The target is the HSR domain of the mouse autoimmune regulator. Its site is a largely hydrophobic patch formed by several helices and neighbouring loops, with charged residues around the rim. The binder is an antibody Fv. All structures and binding outcomes here are computed, not measured.

Target sequence: MAGGDGMLRRLLRLHRTEIAVAIDSAFPLLHALADHDVVPEDKFQETLRLKEKEGCPQAFHALLSWLLTRDSGAILDFWRILFKDYNLERYSRLHSILDGFPKDVD

Starting binder: VH: QVQLVQSGAEVKKPGSSVKVSCKASGYIFLFHDIHWVRQAPGQGLEWMGIIEILYEKTYYNQRFKGRVTITADESTSTAYMELSSLRSEDTAVYYCARALIGRNNLDYWGQGTLVTVSS VL: DIVMTQTPLSLSVTPGQPASISCRSSQSLLSSRGTNLLHWYLQKPGQSPQLLIYKASNRASGVPDRFSGSGSGTDFTLKISRVEAEDVGVYYCMQGLRRPLTFGQGTKLEIK

Predicted starting complex, target first:
Amino acid sequence: MAGGDGMLRRLLRLHRTEIAVAIDSAFPLLHALADHDVVPEDKFQETLRLKEKEGCPQAFHALLSWLLTRDSGAILDFWRILFKDYNLERYSRLHSILDGFPKDVD
Amino acid sequence: QVQLVQSGAEVKKPGSSVKVSCKASGYIFLFHDIHWVRQAPGQGLEWMGIIEILYEKTYYNQRFKGRVTITADESTSTAYMELSSLRSEDTAVYYCARALIGRNNLDYWGQGTLVTVSS
Amino acid sequence: DIVMTQTPLSLSVTPGQPASISCRSSQSLLSSRGTNLLHWYLQKPGQSPQLLIYKASNRASGVPDRFSGSGSGTDFTLKISRVEAEDVGVYYCMQGLRRPLTFGQGTKLEIK
């Protein structure tokens, strides 16, 4: 994965809102991110509180904005967790969003 | 447009090795798995293995265990399959094919690479 | 390994007539999420395989609506409502549930 870290961050930045809108439930994505130490306990609880107050898409947009300030390892781990089968199945819109990303790759 | 372009045909002697390349374009290489499938002349399709590019993991059909090595170079968007200790039964067309990570519906295939093993 | 069995292995069809191909798996292909991980491919003469149907019943991009897939569990069917000359080739089913991925033997479709 050595050459792809900058690209993964750029993709997250460009598509942060699209991804957040596709996340209509905190479970299982938020819990998986916490399980893998991508999201520390205080950020986990903050995100749950924001979800209750503002709704899940808004909470995840804030979480992803915070994630963009983290190191490249955290960004890589986020993408690896997002592509887990249980997340792709739970958040059915992710498949079409991810298929749409490479419009400029030619 | 999604493309998978494979290296050219090869003629090999028994006991040697072959390495086939598969150059991907038109999509994000990291977000798709690359599978390798072969087809002996006049025969059906046989799955050889997969590389999960994002996870840097490979899995092989046990029928080829120890003889197949699948690798990828993210910087060139190219996957490779190497088959060692070639036998005449390994004469086949070798295909690379992609699927979105975690899916196994092979939606785009390379053009195929004929490998002929003869003495 | 999951064994995939196709019938018939060969099929000769008059243009404009329907065709039907059966695929049976040795184990259920129904995933824990309620989808059948059975895919159909066409290999036209001299070409690479191309995806026709994924998850038993979904047409791949660009596939004409005369192609349809149905079935669940262990029994699946591919139907062509009106066969055209361009449909000749070998049809394969494949299970995507468990590694190693496995294909049926293929069904050769010819025009008579």

Numbering is sequential along each chain. Binder residues are marked heavy or light, and unmarked residues belong to the target. At the start, heavy I28, heavy L30 and heavy F31 in CDR-H1 cover the area around L8, L11 and F101. Heavy L54 and heavy Y55 in CDR-H2 meet R80, CDR-H3 reaches F83 and H95, and light R33 forms salt bridges with D85 and E89.

In which direction does heavy F31N push predicted binding? Steeply downward. The phenylalanine nestles among L8, L11, W79, F83 and F101, whereas with asparagine the binder cannot be placed reliably. A small polar amide is presumably a poor substitute for a ring in such oily surroundings.

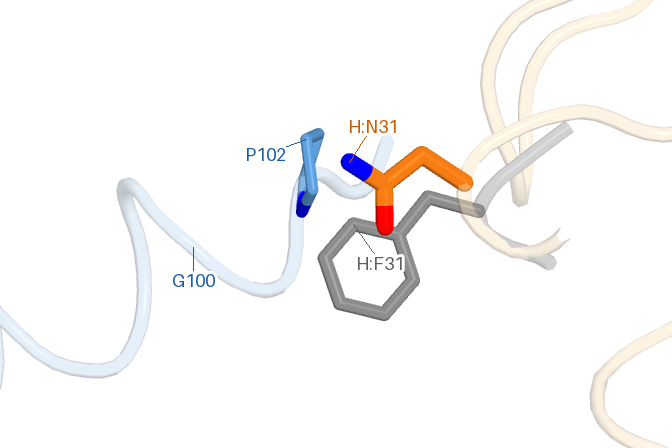
Heavy F31N near G100 and P102, with the old binder overlaid on the new pose, the old side chain gray, the new one orange and target residues blue. Dashes in these pictures mark polar contacts in a single prediction; the text goes by what most predictions agree on, which may be fewer bonds.

Should we expect heavy Y27L/I28L to leave binding intact, or change it? Leave it about intact, by prediction. In CDR-H1, heavy L27 gains a backbone hydrogen bond with K103, where tyrosine had no lasting contact. Heavy L28 keeps F101 but trades L11 for P102 and V105. The changes may offset each other, and the starting design stays.

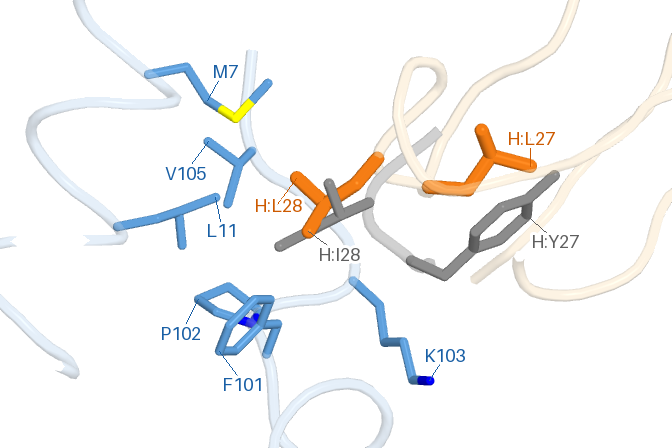
Heavy Y27L/I28L with L11, F101, P102, K103 and V105.

Does heavy I28V improve or worsen binding? Neither; it looks neutral in the model. Valine, one carbon shorter, loses L11 but still rests against F101, which suggests that a smaller hydrophobic side chain is enough here.

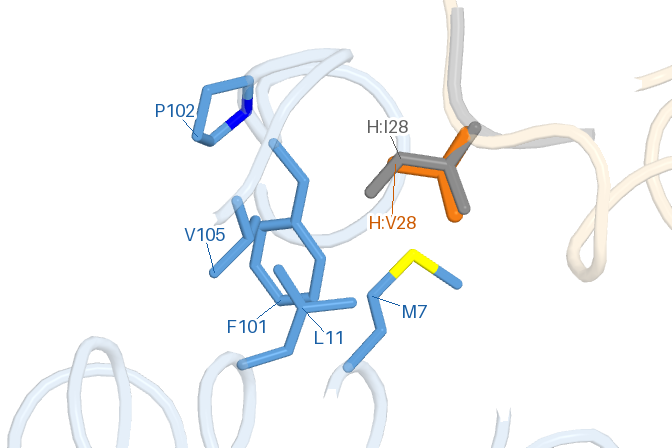
Heavy I28V with M7, L11 and F101.

Is heavy I28K a gain or a loss for binding? A large predicted loss. No dependable binding arrangement emerges for this design. Isoleucine lies against L11 and F101, and burying lysine's charge there, away from water, would probably be costly.

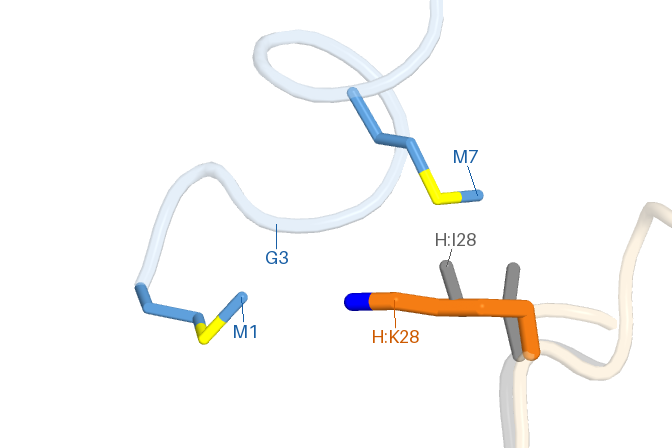
Heavy I28K near M1, G3 and M7, with the old binder overlaid on the new pose.

Which way does heavy R103E shift affinity? Neither way; predicted affinity is about unchanged. This CDR-H3 arginine only grazes H95, while glutamate hydrogen bonds to it. Meanwhile CDR-H1 loses some packing, including that of heavy I28 against F101, which may cancel the benefit.

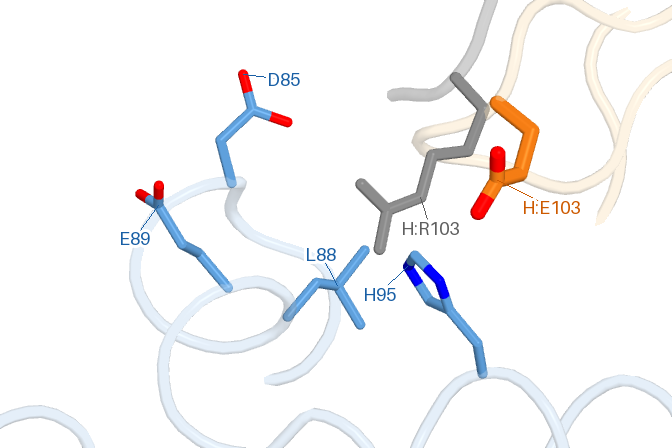
Heavy R103E with D85, L88, E89 and H95.

Would heavy G26R make the binder better? Probably not; modelled binding looks unchanged. Glycine at this edge of CDR-H1 has no regular partner, and arginine merely brushes K103, a like charge with little to offer it.

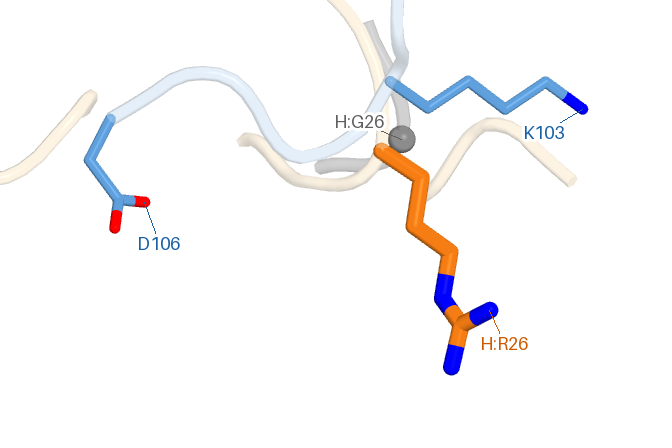
Heavy G26R with K103 and D106.

Where does heavy G26M push predicted binding? Nowhere; it stays about level. Unlike glycine, methionine leans on K103, and its backbone hydrogen bonds to that residue. However, heavy I28 lets go of L11, so contact at the rim seems to be traded for contact further in.

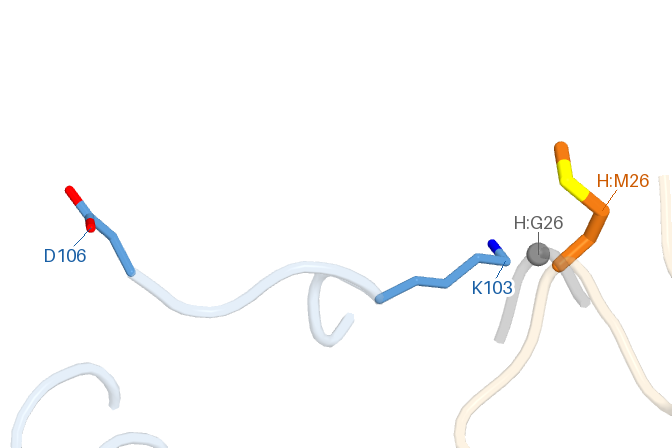
Heavy G26M with K103 and D106.

Should heavy I101V preserve binding, or change it? It is expected to preserve it. Both side chains touch F83 from CDR-H3. The binder shifts, gaining backbone hydrogen bonds to D106 and shedding packing on M1 and M7, but valine apparently does isoleucine's job well enough.

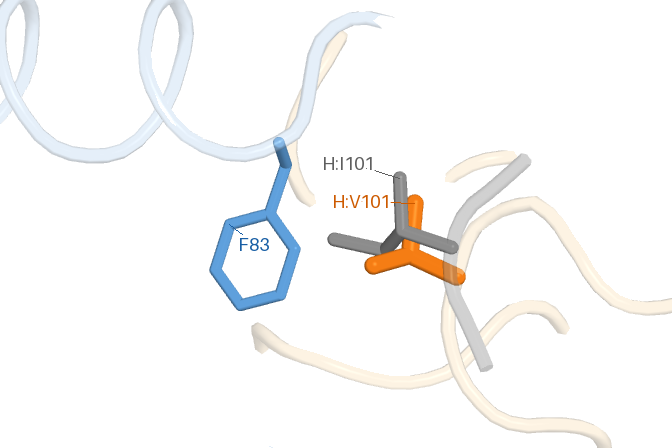
Heavy I101V with F83.

Does heavy E56G help or hurt binding? Neither, as computed. The CDR-H2 glutamate lies against M1 and hydrogen bonds to its backbone, whereas glycine only skims R80. Holding the tip of the target chain may be worth little, or a new salt bridge from heavy R103 to D85 may compensate.

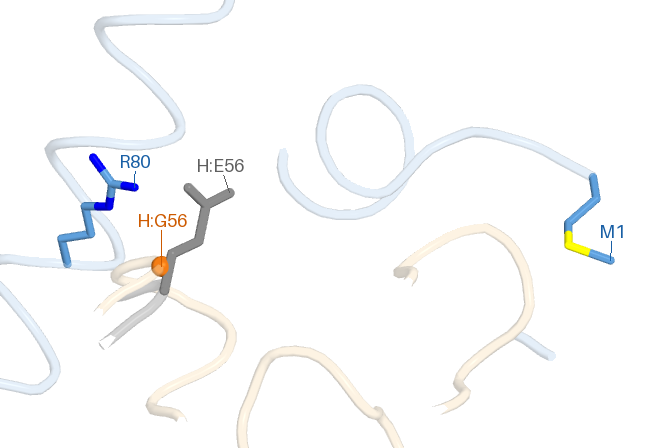
Heavy E56G with M1 and R80.

Would you call heavy I28W a gain or a loss? A loss in predicted binding. Tryptophan keeps L11, reaches G3, M7, K103 and V105, and hydrogen bonds to the backbone of P102. Yet it leaves F101, the binder moves, and heavy L54 loses F83. The ring seems too bulky for the original fit, despite its wider reach. The starting design remains the best design so far.

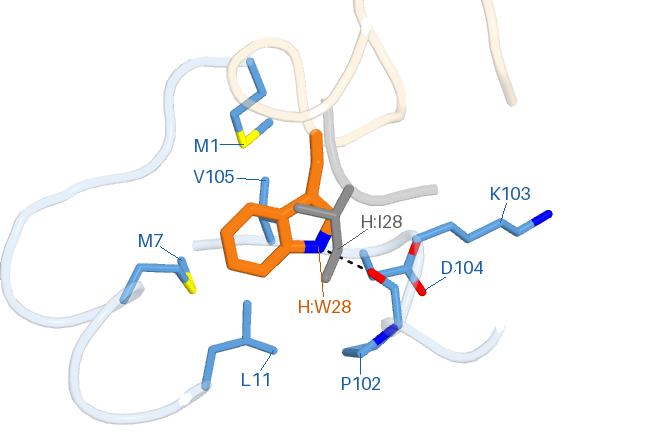
Heavy I28W with M7, L11, P102, K103 and V105.

In which direction does heavy Y55W shift affinity? Upward; predicted affinity rises. Tryptophan retains tyrosine's packing against R80 and the hydrogen bond to its backbone, and also reaches F83. Elsewhere, heavy E56 forms a salt bridge with R80, and heavy I101 leaves F83 while gaining a backbone hydrogen bond to H95. The broader ring plausibly covers this side of the patch more fully. This mutation is carried forward.

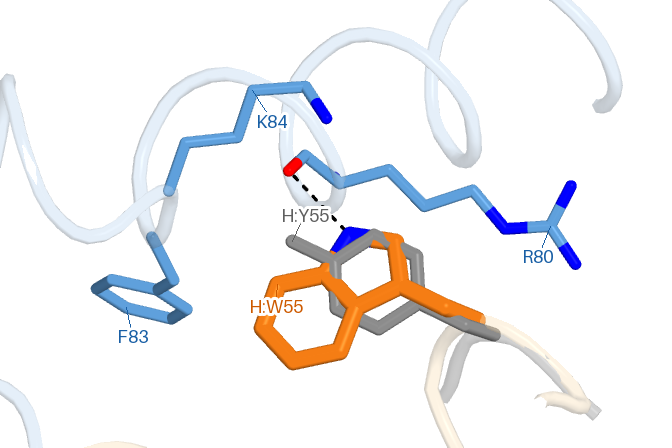
Heavy Y55W with R80, F83 and K84.

Would adding heavy I101L make the binder better? Probably not; it is predicted to be worse. Leucine keeps isoleucine's contact with L98 and adds F83, but loses the backbone hydrogen bond to H95. Heavy F31 also parts from L98, and heavy L54 from F83. Valine, tolerated earlier, branches next to the backbone as isoleucine does, so leucine's different shape may be what disturbs its neighbours.

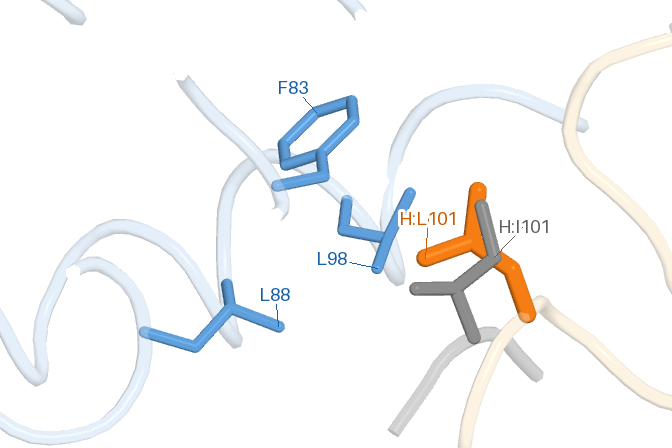
Heavy I101L with F83, L88 and L98.

Which way does heavy R103K push predicted binding? Upward. Arginine hardly reaches H95 and D99, while lysine settles against H95. The charge is the same, and reversing it earlier made little difference, so the fit of the slimmer side chain is the likelier cause. The best design so far now carries heavy Y55W/R103K.

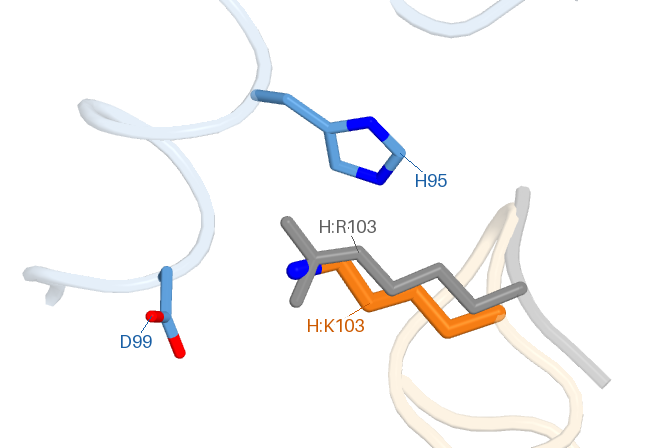
Heavy R103K with H95 and D99.

Should we expect heavy G26H to leave binding intact, or change it? Change it, probably for the worse, though the prediction is uncertain. Glycine has only a glancing contact with K103. Histidine hydrogen bonds to D104, but heavy L54 loses F83 and heavy K57 comes close to the similarly charged K84. Since arginine and methionine were tolerated, these distant effects seem a better explanation than size alone.

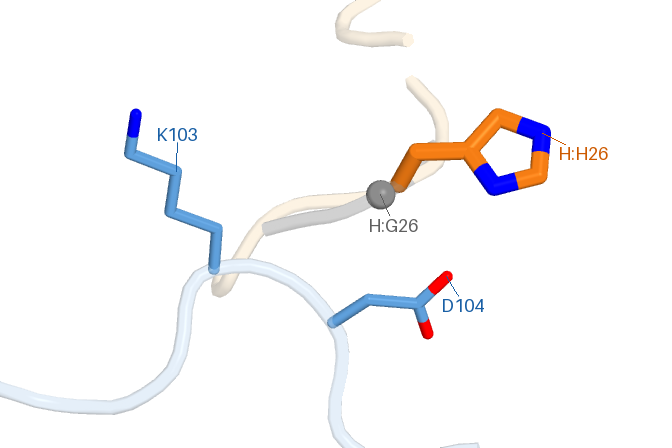
Heavy G26H with K103 and D104.

Does heavy G102Q improve or worsen binding? It worsens it in the model. This CDR-H3 glycine scarcely meets H95, and glutamine adds a hydrogen bond to the backbone of F83. Although CDR-H1 picks up other contacts, heavy F31 loses L98 and heavy L54 loses F83. Making room for the side chain may loosen the central packing.

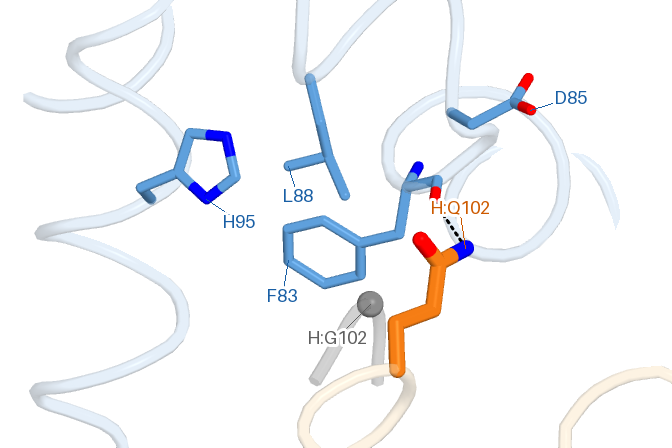
Heavy G102Q with F83, D85, L88 and H95.

Is heavy F31I a gain or a loss for binding? A severe computed loss. Phenylalanine here touches L8, L11, W79, F83, L98 and F101, and isoleucine leaves the binder without a convincing position on the target. Taken with the asparagine result, this suggests that the pocket needs a large, flat ring as well as hydrophobicity.

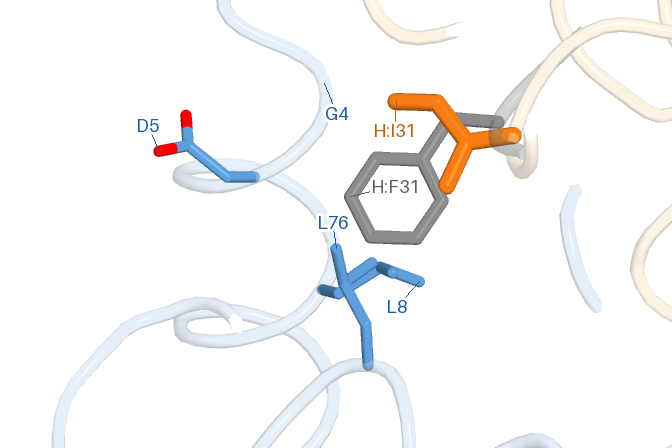
Heavy F31I near G4, D5, L8 and L76, with the old binder overlaid on the new pose.

How does heavy T58S/light R33K shift affinity? Slightly upward, by prediction. In CDR-L1, lysine gives up arginine's salt bridge with E89, still rests against that residue, and hydrogen bonds to the backbone of L88. Neither threonine nor serine at heavy position 58 in CDR-H2 makes a consistent target contact. The mutations arrive together, so neither can take the credit alone, and both are kept.

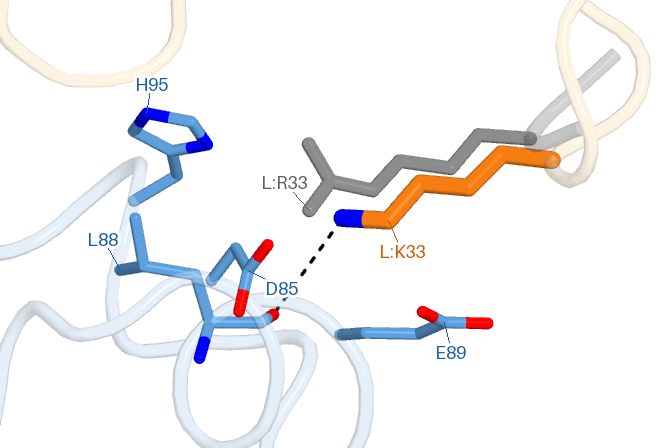
Light R33K with D85, L88, E89 and H95.

The best design overall carries heavy Y55W/T58S/R103K and light R33K, and is predicted to bind far better than the start.

Final binder: VH: QVQLVQSGAEVKKPGSSVKVSCKASGYIFLFHDIHWVRQAPGQGLEWMGIIEILWEKSYYNQRFKGRVTITADESTSTAYMELSSLRSEDTAVYYCARALIGKNNLDYWGQGTLVTVSS VL: DIVMTQTPLSLSVTPGQPASISCRSSQSLLSSKGTNLLHWYLQKPGQSPQLLIYKASNRASGVPDRFSGSGSGTDFTLKISRVEAEDVGVYYCMQGLRRPLTFGQGTKLEIK

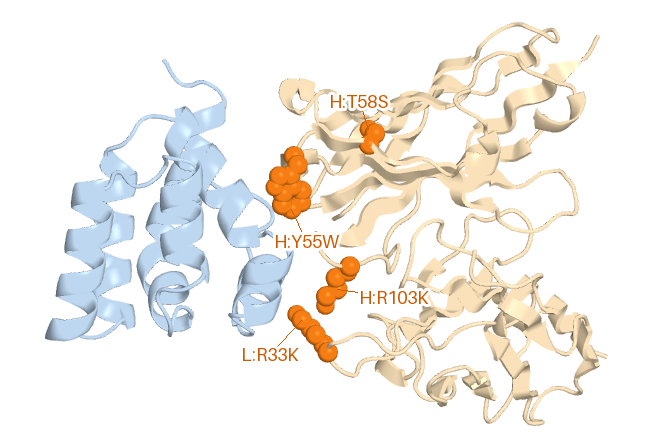
The final complex, with the target pale blue, the binder pale orange and side chains that differ from the start as orange spheres.

For this target, the predictions favor a hydrophobic core built around phenylalanine at heavy 31, set among L8, L11, W79, F83, L98 and F101. Beside it, heavy 28 suits a modest aliphatic side chain such as isoleucine or valine. Leucine at heavy 54 and tryptophan at heavy 55 cover R80 and F83. Near H95 and L98, the preference is for isoleucine at heavy 101 (valine is tolerated in the starting design), glycine at heavy 102 and lysine at heavy 103. Lysine at light 33, paired with serine at heavy 58, adds a little.

The predictions argue against replacing the ring at heavy 31, putting lysine or tryptophan at heavy 28, or reshaping CDR-H3 with leucine at heavy 101 or glutamine at heavy 102. Extra contacts at the rim, as from heavy 26, bring no expected gain, and a new hydrogen bond seems a poor trade for lost packing in the core.